# Side-chain replacements in a minibinder for a DUF1064 protein

The target is a DUF1064 domain-containing protein from Methanobrevibacter sp.

Target sequence: MEDWQYKQLKKVKDRLNNINKSIEPSKKKKNIDNRAEKVIWGVLCEKQRVGEIDELYRKVSFPLISTRTYGDKEVRGCKMVVDFLYNDKELGWVAKDVKKYETQEYKIRKKIFLMAYVSTGKLTFIDTNNIVYKKNESR

Starting binder: MSDYEREQQERLRAAARESRRIVAAMLAELDELLAIAEQLDEATGGGDEDVQETIRRIERARRFLEIIRGLQADPDQ

Backbone model:
Amino acid sequence: MEDWQYKQLKKVKDRLNNINKSIEPSKKKKNIDNRAEKVIWGVLCEKQRVGEIDELYRKVSFPLISTRTYGDKEVRGCKMVVDFLYNDKELGWVAKDVKKYETQEYKIRKKIFLMAYVSTGKLTFIDTNNIVYKKNESR
Amino acid sequence: MSDYEREQQERLRAAARESRRIVAAMLAELDELLAIAEQLDEATGGGDEDVQETIRRIERARRFLEIIRGLQADPDQ
Repeated sequence: MEDWQYKQLKKVKDRLNNINKSIEPSKKKKNIDNRAEKVIWGVLCEKQRVGEIDELYRKVSFPLISTRTYGDKEVRGCKMVVDFLYNDKELGWVAKDVKKYETQEYKIRKKIFLMAYVSTGKLTFIDTNNIVYKKNESR
Repeated sequence: MSDYEREQQERLRAAARESRRIVAAMLAELDELLAIAEQLDEATGGGDEDVQETIRRIERARRFLEIIRGLQADPDQ
């Protein structure tokens, strides 16, 4: 590959890495760091194996508010990180969080997430307390 | 509904509009990156593994963001 082609590829890779940082809070899927997460991951993998779910992801970042710069000051944005996202044959898309403690910050993020992603009826959210959130329609 | 509750819902809808804009911008960026990487793939005759892996990474990210976009609220409806 010629030098100019190599430089172009590097720029593409750098720009791609910046996007991935915005949508992936954890880059290592091998580090399941609590036992409840490991158990649920195992259950979901088995469901995928037998065809009950499709498209299984973990540690999914849902963008909420972008990071912005005001003059020289950077103000960090906000995203909701969910432990699992999958497409269930019966429920459709499901986001499931296994975290055990809801800080005030998490509760605020959850409100925004519910409005931005769950209010459509396209996504079911199951929180850390196994409470199910979905659109309040006739289905 | 109290005035406080209405203001909170409007703030949440504004956040929903912002999240849609963020994802749309990332998808547009990925489309540009894919076009460049595909030109590099053609120029190298499909023989550069690093280029081909980069294309696969872009397509994976794009497919993932398309899923996210499909799950987002339309704040106007």

All structures and binding outcomes here are computed predictions, not measurements.

## The binder's helices and loops

Problem: What do the binder replacements Ser19Ala, in helix 1, and Asp48Val, in the loop between the helices, do together?

Solution: Predicted affinity increases, and this design becomes the current lead. Ser19 only grazes target Tyr117, whereas Ala19 packs against it. Val48 keeps the aspartate's contact with target Met1. Both plausibly suit their hydrophobic neighbours better, but neither can be credited alone.

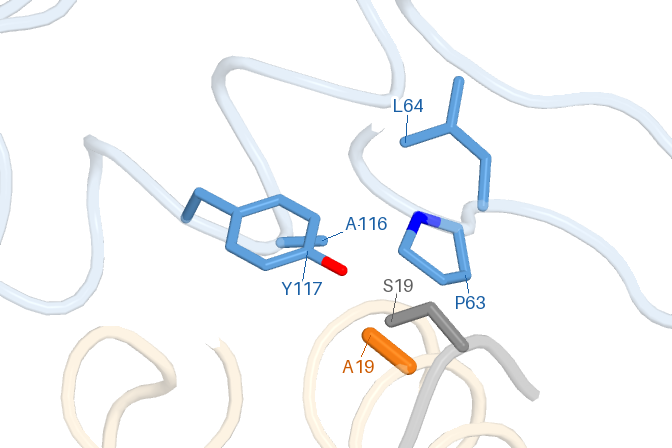
Ser19Ala (old side chain gray, new orange) with target Pro63, Leu64, Ala116 and Tyr117 (blue). Each close-up shows one of several predicted models, with close polar atoms joined by dashes; only those that persist from model to model count as bonds in the text.

Problem: How about Glu18Trp in helix 1, Arg57Asn in helix 2 and Ala73His in the tail?

Solution: The variant ranks lower. Trp18 gives up a hydrogen bond to target Ser66 and a salt bridge to target Arg68, while Asn57 loses a hydrogen bond to target Asn17. His73's contacts with target Ala116 and Thr120 apparently do not compensate.

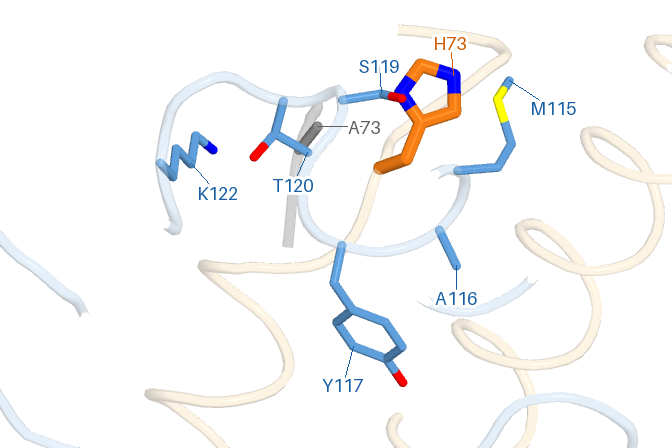
Ala73His beside target Ala116, Tyr117 and Thr120.

Problem: What follows from Asp50Pro and Arg57Gln, both in helix 2?

Solution: Predicted affinity is about the same, so the current lead stays. Asp50's salt bridge to target Lys13 and Arg57's hydrogen bond to target Asn17 both disappear, suggesting that neither is essential.

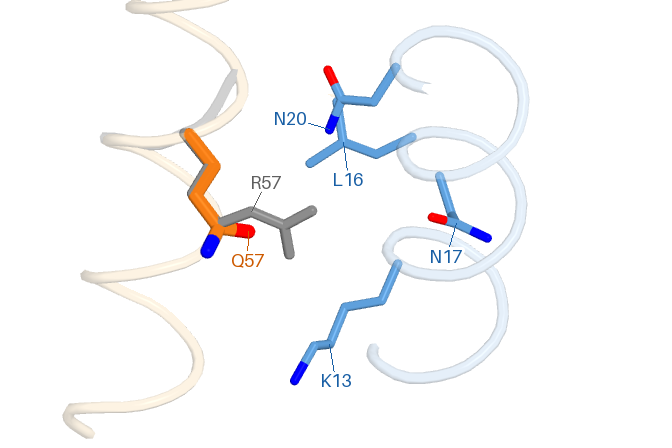
Arg57Gln near target Lys13, Leu16 and Asn17.

Problem: Where does Ala16Leu in helix 1, with Leu71Tyr and Ala73Leu around the end of helix 2, leave the design?

Solution: It ranks far lower. The binder shifts, Leu71's packing against target Trp93 and Leu123 is lost, and none of the new residues holds a steady contact. The combined bulk may not fit the original arrangement.

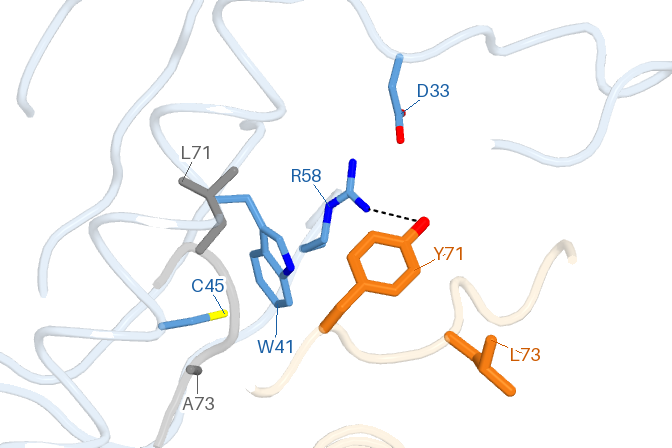
Leu71Tyr and Ala73Leu, with the old binder overlaid on the new pose, near target Asp33, Trp41, Cys45 and Arg58.

## The target's N-terminal helix and the strand around Pro63

Problem: Does Leu40Ala, late in helix 1, make a difference?

Solution: The ranking hardly moves. Alanine cannot reach target Gln5, Gln8 and Leu9 as leucine does, so this peripheral packing appears dispensable.

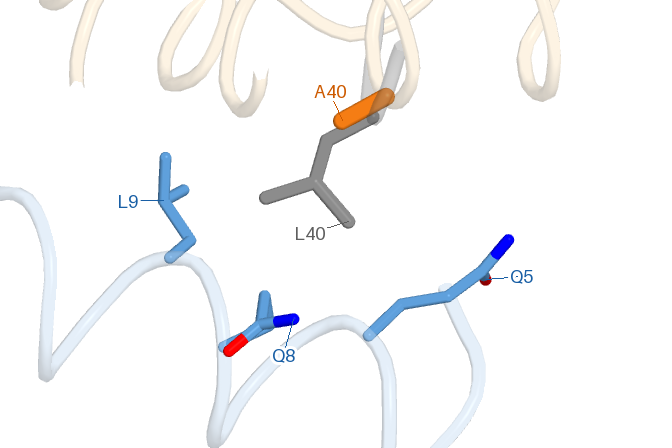
Leu40Ala opposite target Gln5, Gln8 and Leu9.

Problem: What happens with Ile22Asn in helix 1, Asp50Lys in helix 2 and Gln72Phe in the tail?

Solution: Predicted affinity decreases. Polar Asn22 retains target Ser66 but loses the hydrophobic Pro63 and Ile65. Lys50 cannot form a salt bridge with target Lys13, and Phe72 touches target Tyr117 without glutamine's hydrogen bond. Any of these could contribute, although the salt bridge looked expendable earlier.

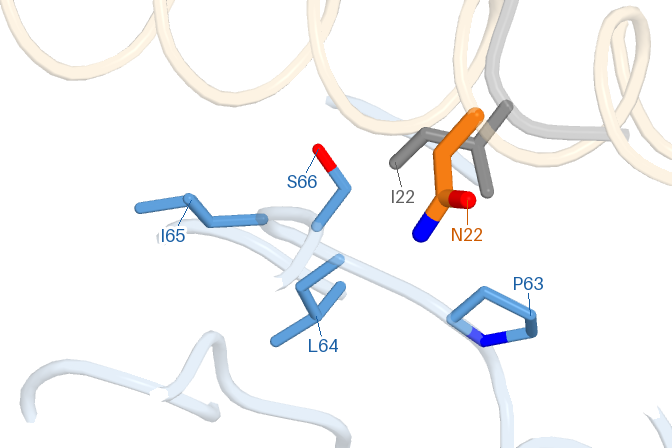
Ile22Asn with target Pro63, Ile65 and Ser66.

Problem: How does Glu18Asn fare alone?

Solution: It ranks about level with the current lead. Shorter, neutral asparagine drops the bonds to target Ser66 and Arg68. Their loss is therefore unlikely to explain, by itself, the trial containing Glu18Trp.

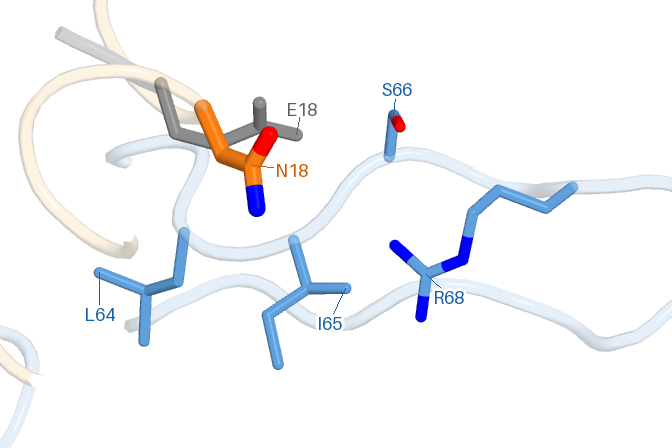
Glu18Asn near target Leu64, Ser66 and Arg68.

Problem: What if Ile58Gly removes a side chain from the middle of helix 2?

Solution: Predicted affinity is essentially unchanged. Packing against target Leu16 fades, while binder Glu29 and Thr54 gain packing against target Arg15 and Lys13, respectively. Glycine usually destabilizes helices, and the contacts do not clearly explain this tolerance.

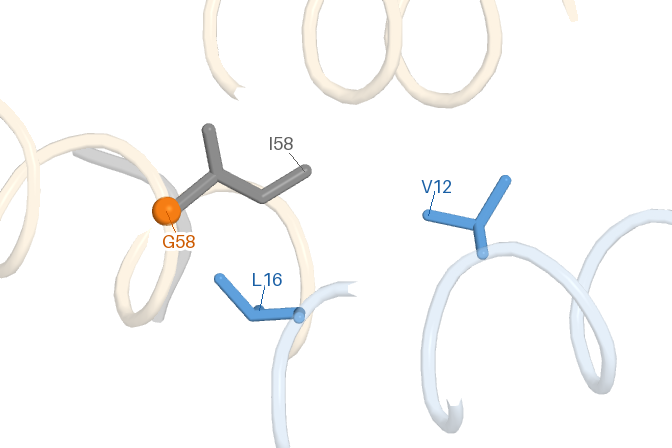
Ile58Gly beside target Val12 and Leu16.

Problem: What comes of Leu33Met and Leu40Pro in helix 1, together with Gln72Asn?

Solution: Predicted affinity is far lower. Met33 preserves contact with target Val12, Arg15 and Leu16. Pro40 loses packing that alanine could spare, but proline may also distort the helix, and binder Thr44 and Val48 both leave target Met1. Asn72 loses the hydrogen bond to target Tyr117, another possible cause.

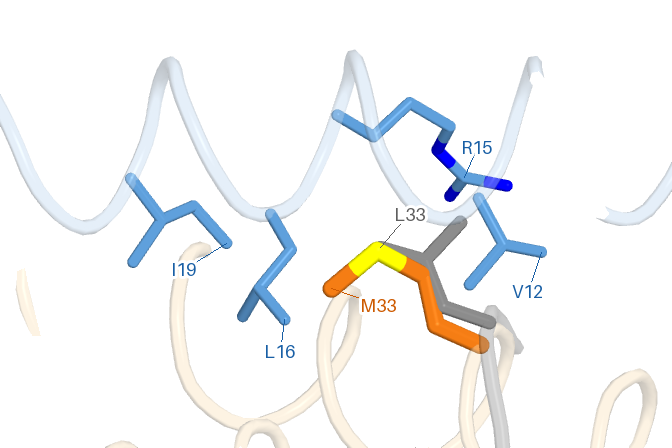
Leu33Met among target Val12, Arg15, Leu16 and Ile19.

## The central hydrophobic surface and its margins

Problem: How does Phe64Leu, in helix 2, compare?

Solution: It ranks higher and is carried forward. Leucine keeps the ring's contacts with target Ile23, Tyr57 and Val60 and adds Glu24. Binder Arg60 and Arg63 gain salt bridges to target Glu24 and Glu55, respectively. The smaller hydrophobic side chain may let this stretch of helix settle more snugly.

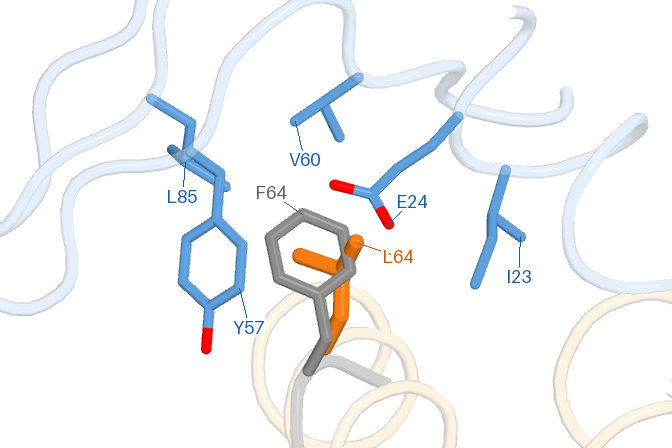
Phe64Leu with target Ile23, Glu24, Tyr57 and Val60.

Problem: What does the polar replacement Leu40Gln do?

Solution: Predicted affinity holds about steady, and Leu40 stays. Glutamine still packs against target Gln8 and Leu9, and it hydrogen-bonds to target Gln8 and the Gln5 backbone. Such bonds may only repay the cost of displacing water.

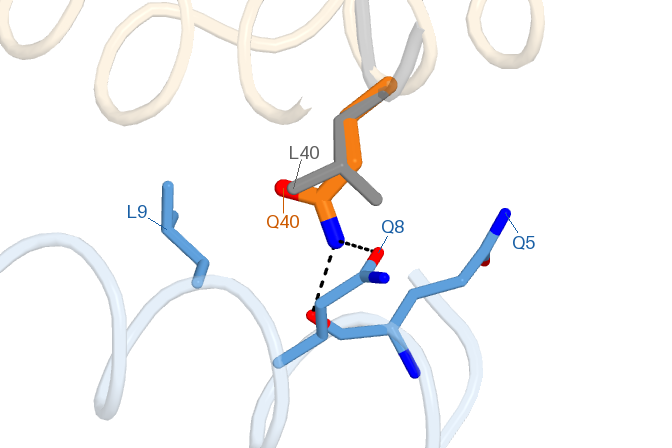
Leu40Gln alongside target Gln5, Gln8 and Leu9.

Problem: What results from Arg13Lys and Glu18Met in helix 1, plus Ile68Met in helix 2?

Solution: Predicted affinity is higher, and all three enter the current lead. Binder Lys13 meets target Met115, where arginine had no steady contact. Met18 trades polar bonds for packing against target Ile65, and Met68 reaches target Pro63 as well as Phe62. Binder Ala19 also gains a backbone hydrogen bond with target Leu64. Flexible side chains may follow this surface better, though their separate contributions are unknown.

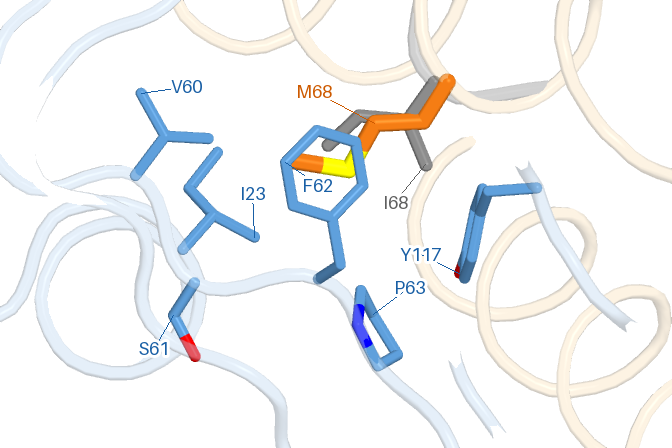
Ile68Met near target Phe62, Pro63 and Tyr117.

Problem: What about Leu33Arg in helix 1 with Ile67Tyr in helix 2?

Solution: The pair ranks far lower, and the binder cannot be placed reliably. Leu33 had lain against target Val12, Arg15 and Leu16, and Ile67 against target Tyr57 and Trp93. Positive charge in the first patch or crowding in the second could be responsible.

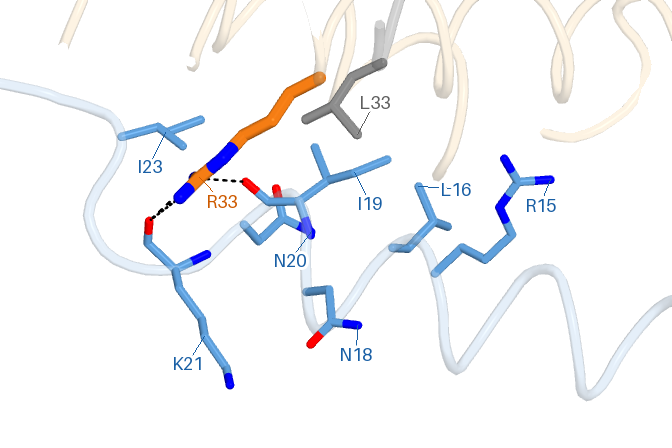
Leu33Arg with target Arg15, Leu16 and Ile19.

## Around target Trp93 and Tyr117

Problem: How does helix 2 respond to Val51Tyr, Arg63Ala and Leu71Thr?

Solution: Predicted affinity is lower. Tyr51 keeps target Leu9 but loses Met1, Ala63 forfeits the salt bridge to target Glu55, and the smaller Thr71 no longer reaches target Trp93. This trial cannot separate those losses.

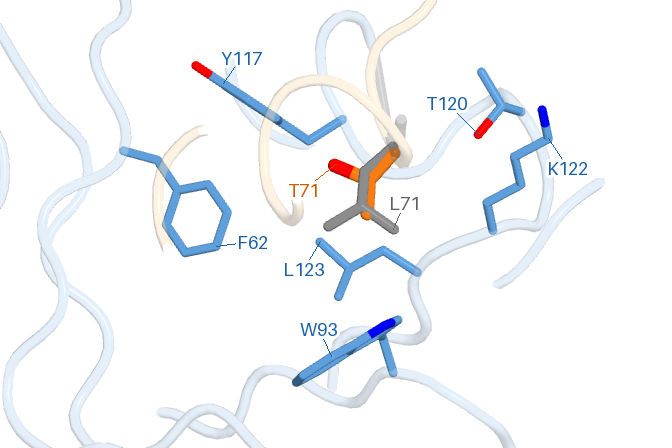
Leu71Thr near target Trp93, Thr120, Lys122 and Leu123.

Problem: What is the effect of Leu33Pro, Met68Phe and Leu71Lys?

Solution: Predicted affinity decreases sharply, with no dependable pose to inspect. Proline may disrupt helix 1, rigid phenylalanine may fit poorly where methionine met target Phe62 and Pro63, and lysine brings charge to a position that faced target Trp93 and Leu123.

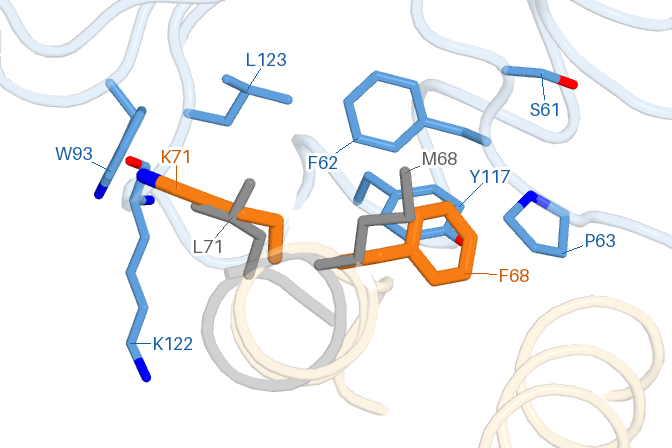
Leu71Lys and Met68Phe, overlaid on the earlier pose, with target Phe62, Pro63, Trp93 and Leu123.

Problem: Where do Gln8Glu and Ala19Ser in helix 1, combined with Leu71Phe, rank?

Solution: They rank about the same and are not kept. Glu8 gains a salt bridge to target Lys111, and Ser19 preserves alanine's contacts. Phe71 adds target Phe62, Leu85 and Tyr117 to leucine's partners. However, binder Met68 loses target Pro63 and binder Gly70 loses its hydrogen bond to target Lys122, so gains and losses may cancel.

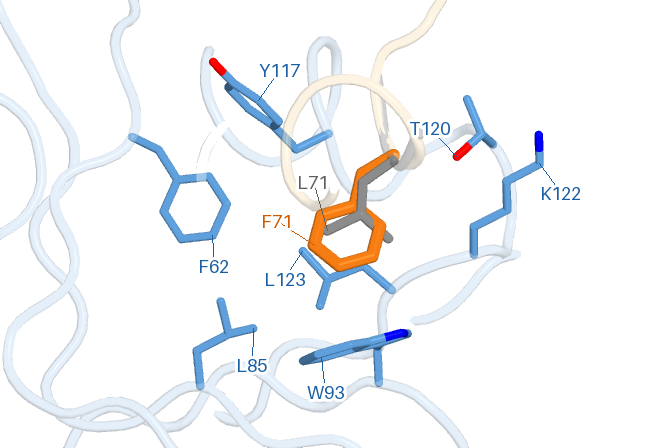
Leu71Phe among target Phe62, Leu85, Trp93 and Tyr117.

Problem: What does Gln72Trp do on its own?

Solution: It ranks far lower. Tryptophan still packs against target Tyr117 but lacks glutamine's hydrogen bond to it. Backbone hydrogen bonds from binder Ala19 to target Leu64 and from binder Gly70 to target Lys122 also vanish. Phenylalanine and asparagine missed the Tyr117 bond too, suggesting that both glutamine's reach and its amide matter.

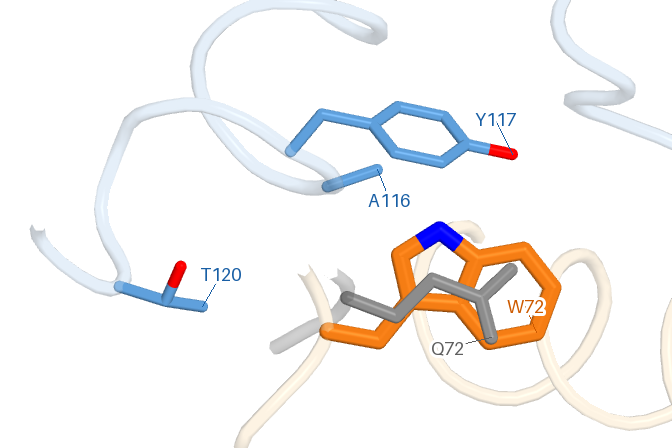
Gln72Trp beside target Ala116, Tyr117 and Thr120.

## The whole interface

The best design carries Arg13Lys, Glu18Met, Ser19Ala, Asp48Val, Phe64Leu and Ile68Met. It ranks far higher than the start, and its interface is predicted with confidence.

Final sequence: MSDYEREQQERLKAAARMARRIVAAMLAELDELLAIAEQLDEATGGGVEDVQETIRRIERARRLLEIMRGLQADPDQ

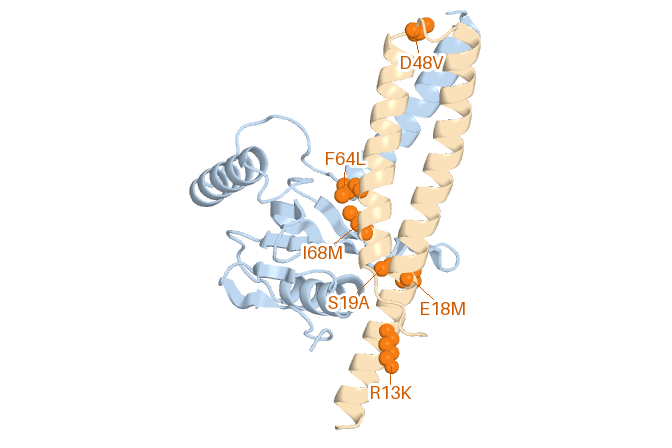
The final complex, with the target pale blue, the binder pale orange and the replaced side chains as orange spheres.

The predictions favor moderately sized hydrophobic side chains across the centre: binder Leu64 against target Ile23, Tyr57 and Val60, and Leu71 against target Trp93, where phenylalanine also seems tolerated. Combined trials lend less direct support to binder Met18, Ile22 and Met68 around target Phe62 to Ile65, and to binder Leu33 against the target's N-terminal helix. The clearest polar preference is binder Gln72, hydrogen-bonded to target Tyr117.

Binder positions 40, 50, 57 and 58 appear more forgiving, and extra contacts do not guarantee higher predicted affinity. The predictions argue against tryptophan at 72 and, from combined replacements only, against proline in helix 1, positive charge at 33 or 71, small polar residues at 22 or 71, and several bulky additions at once.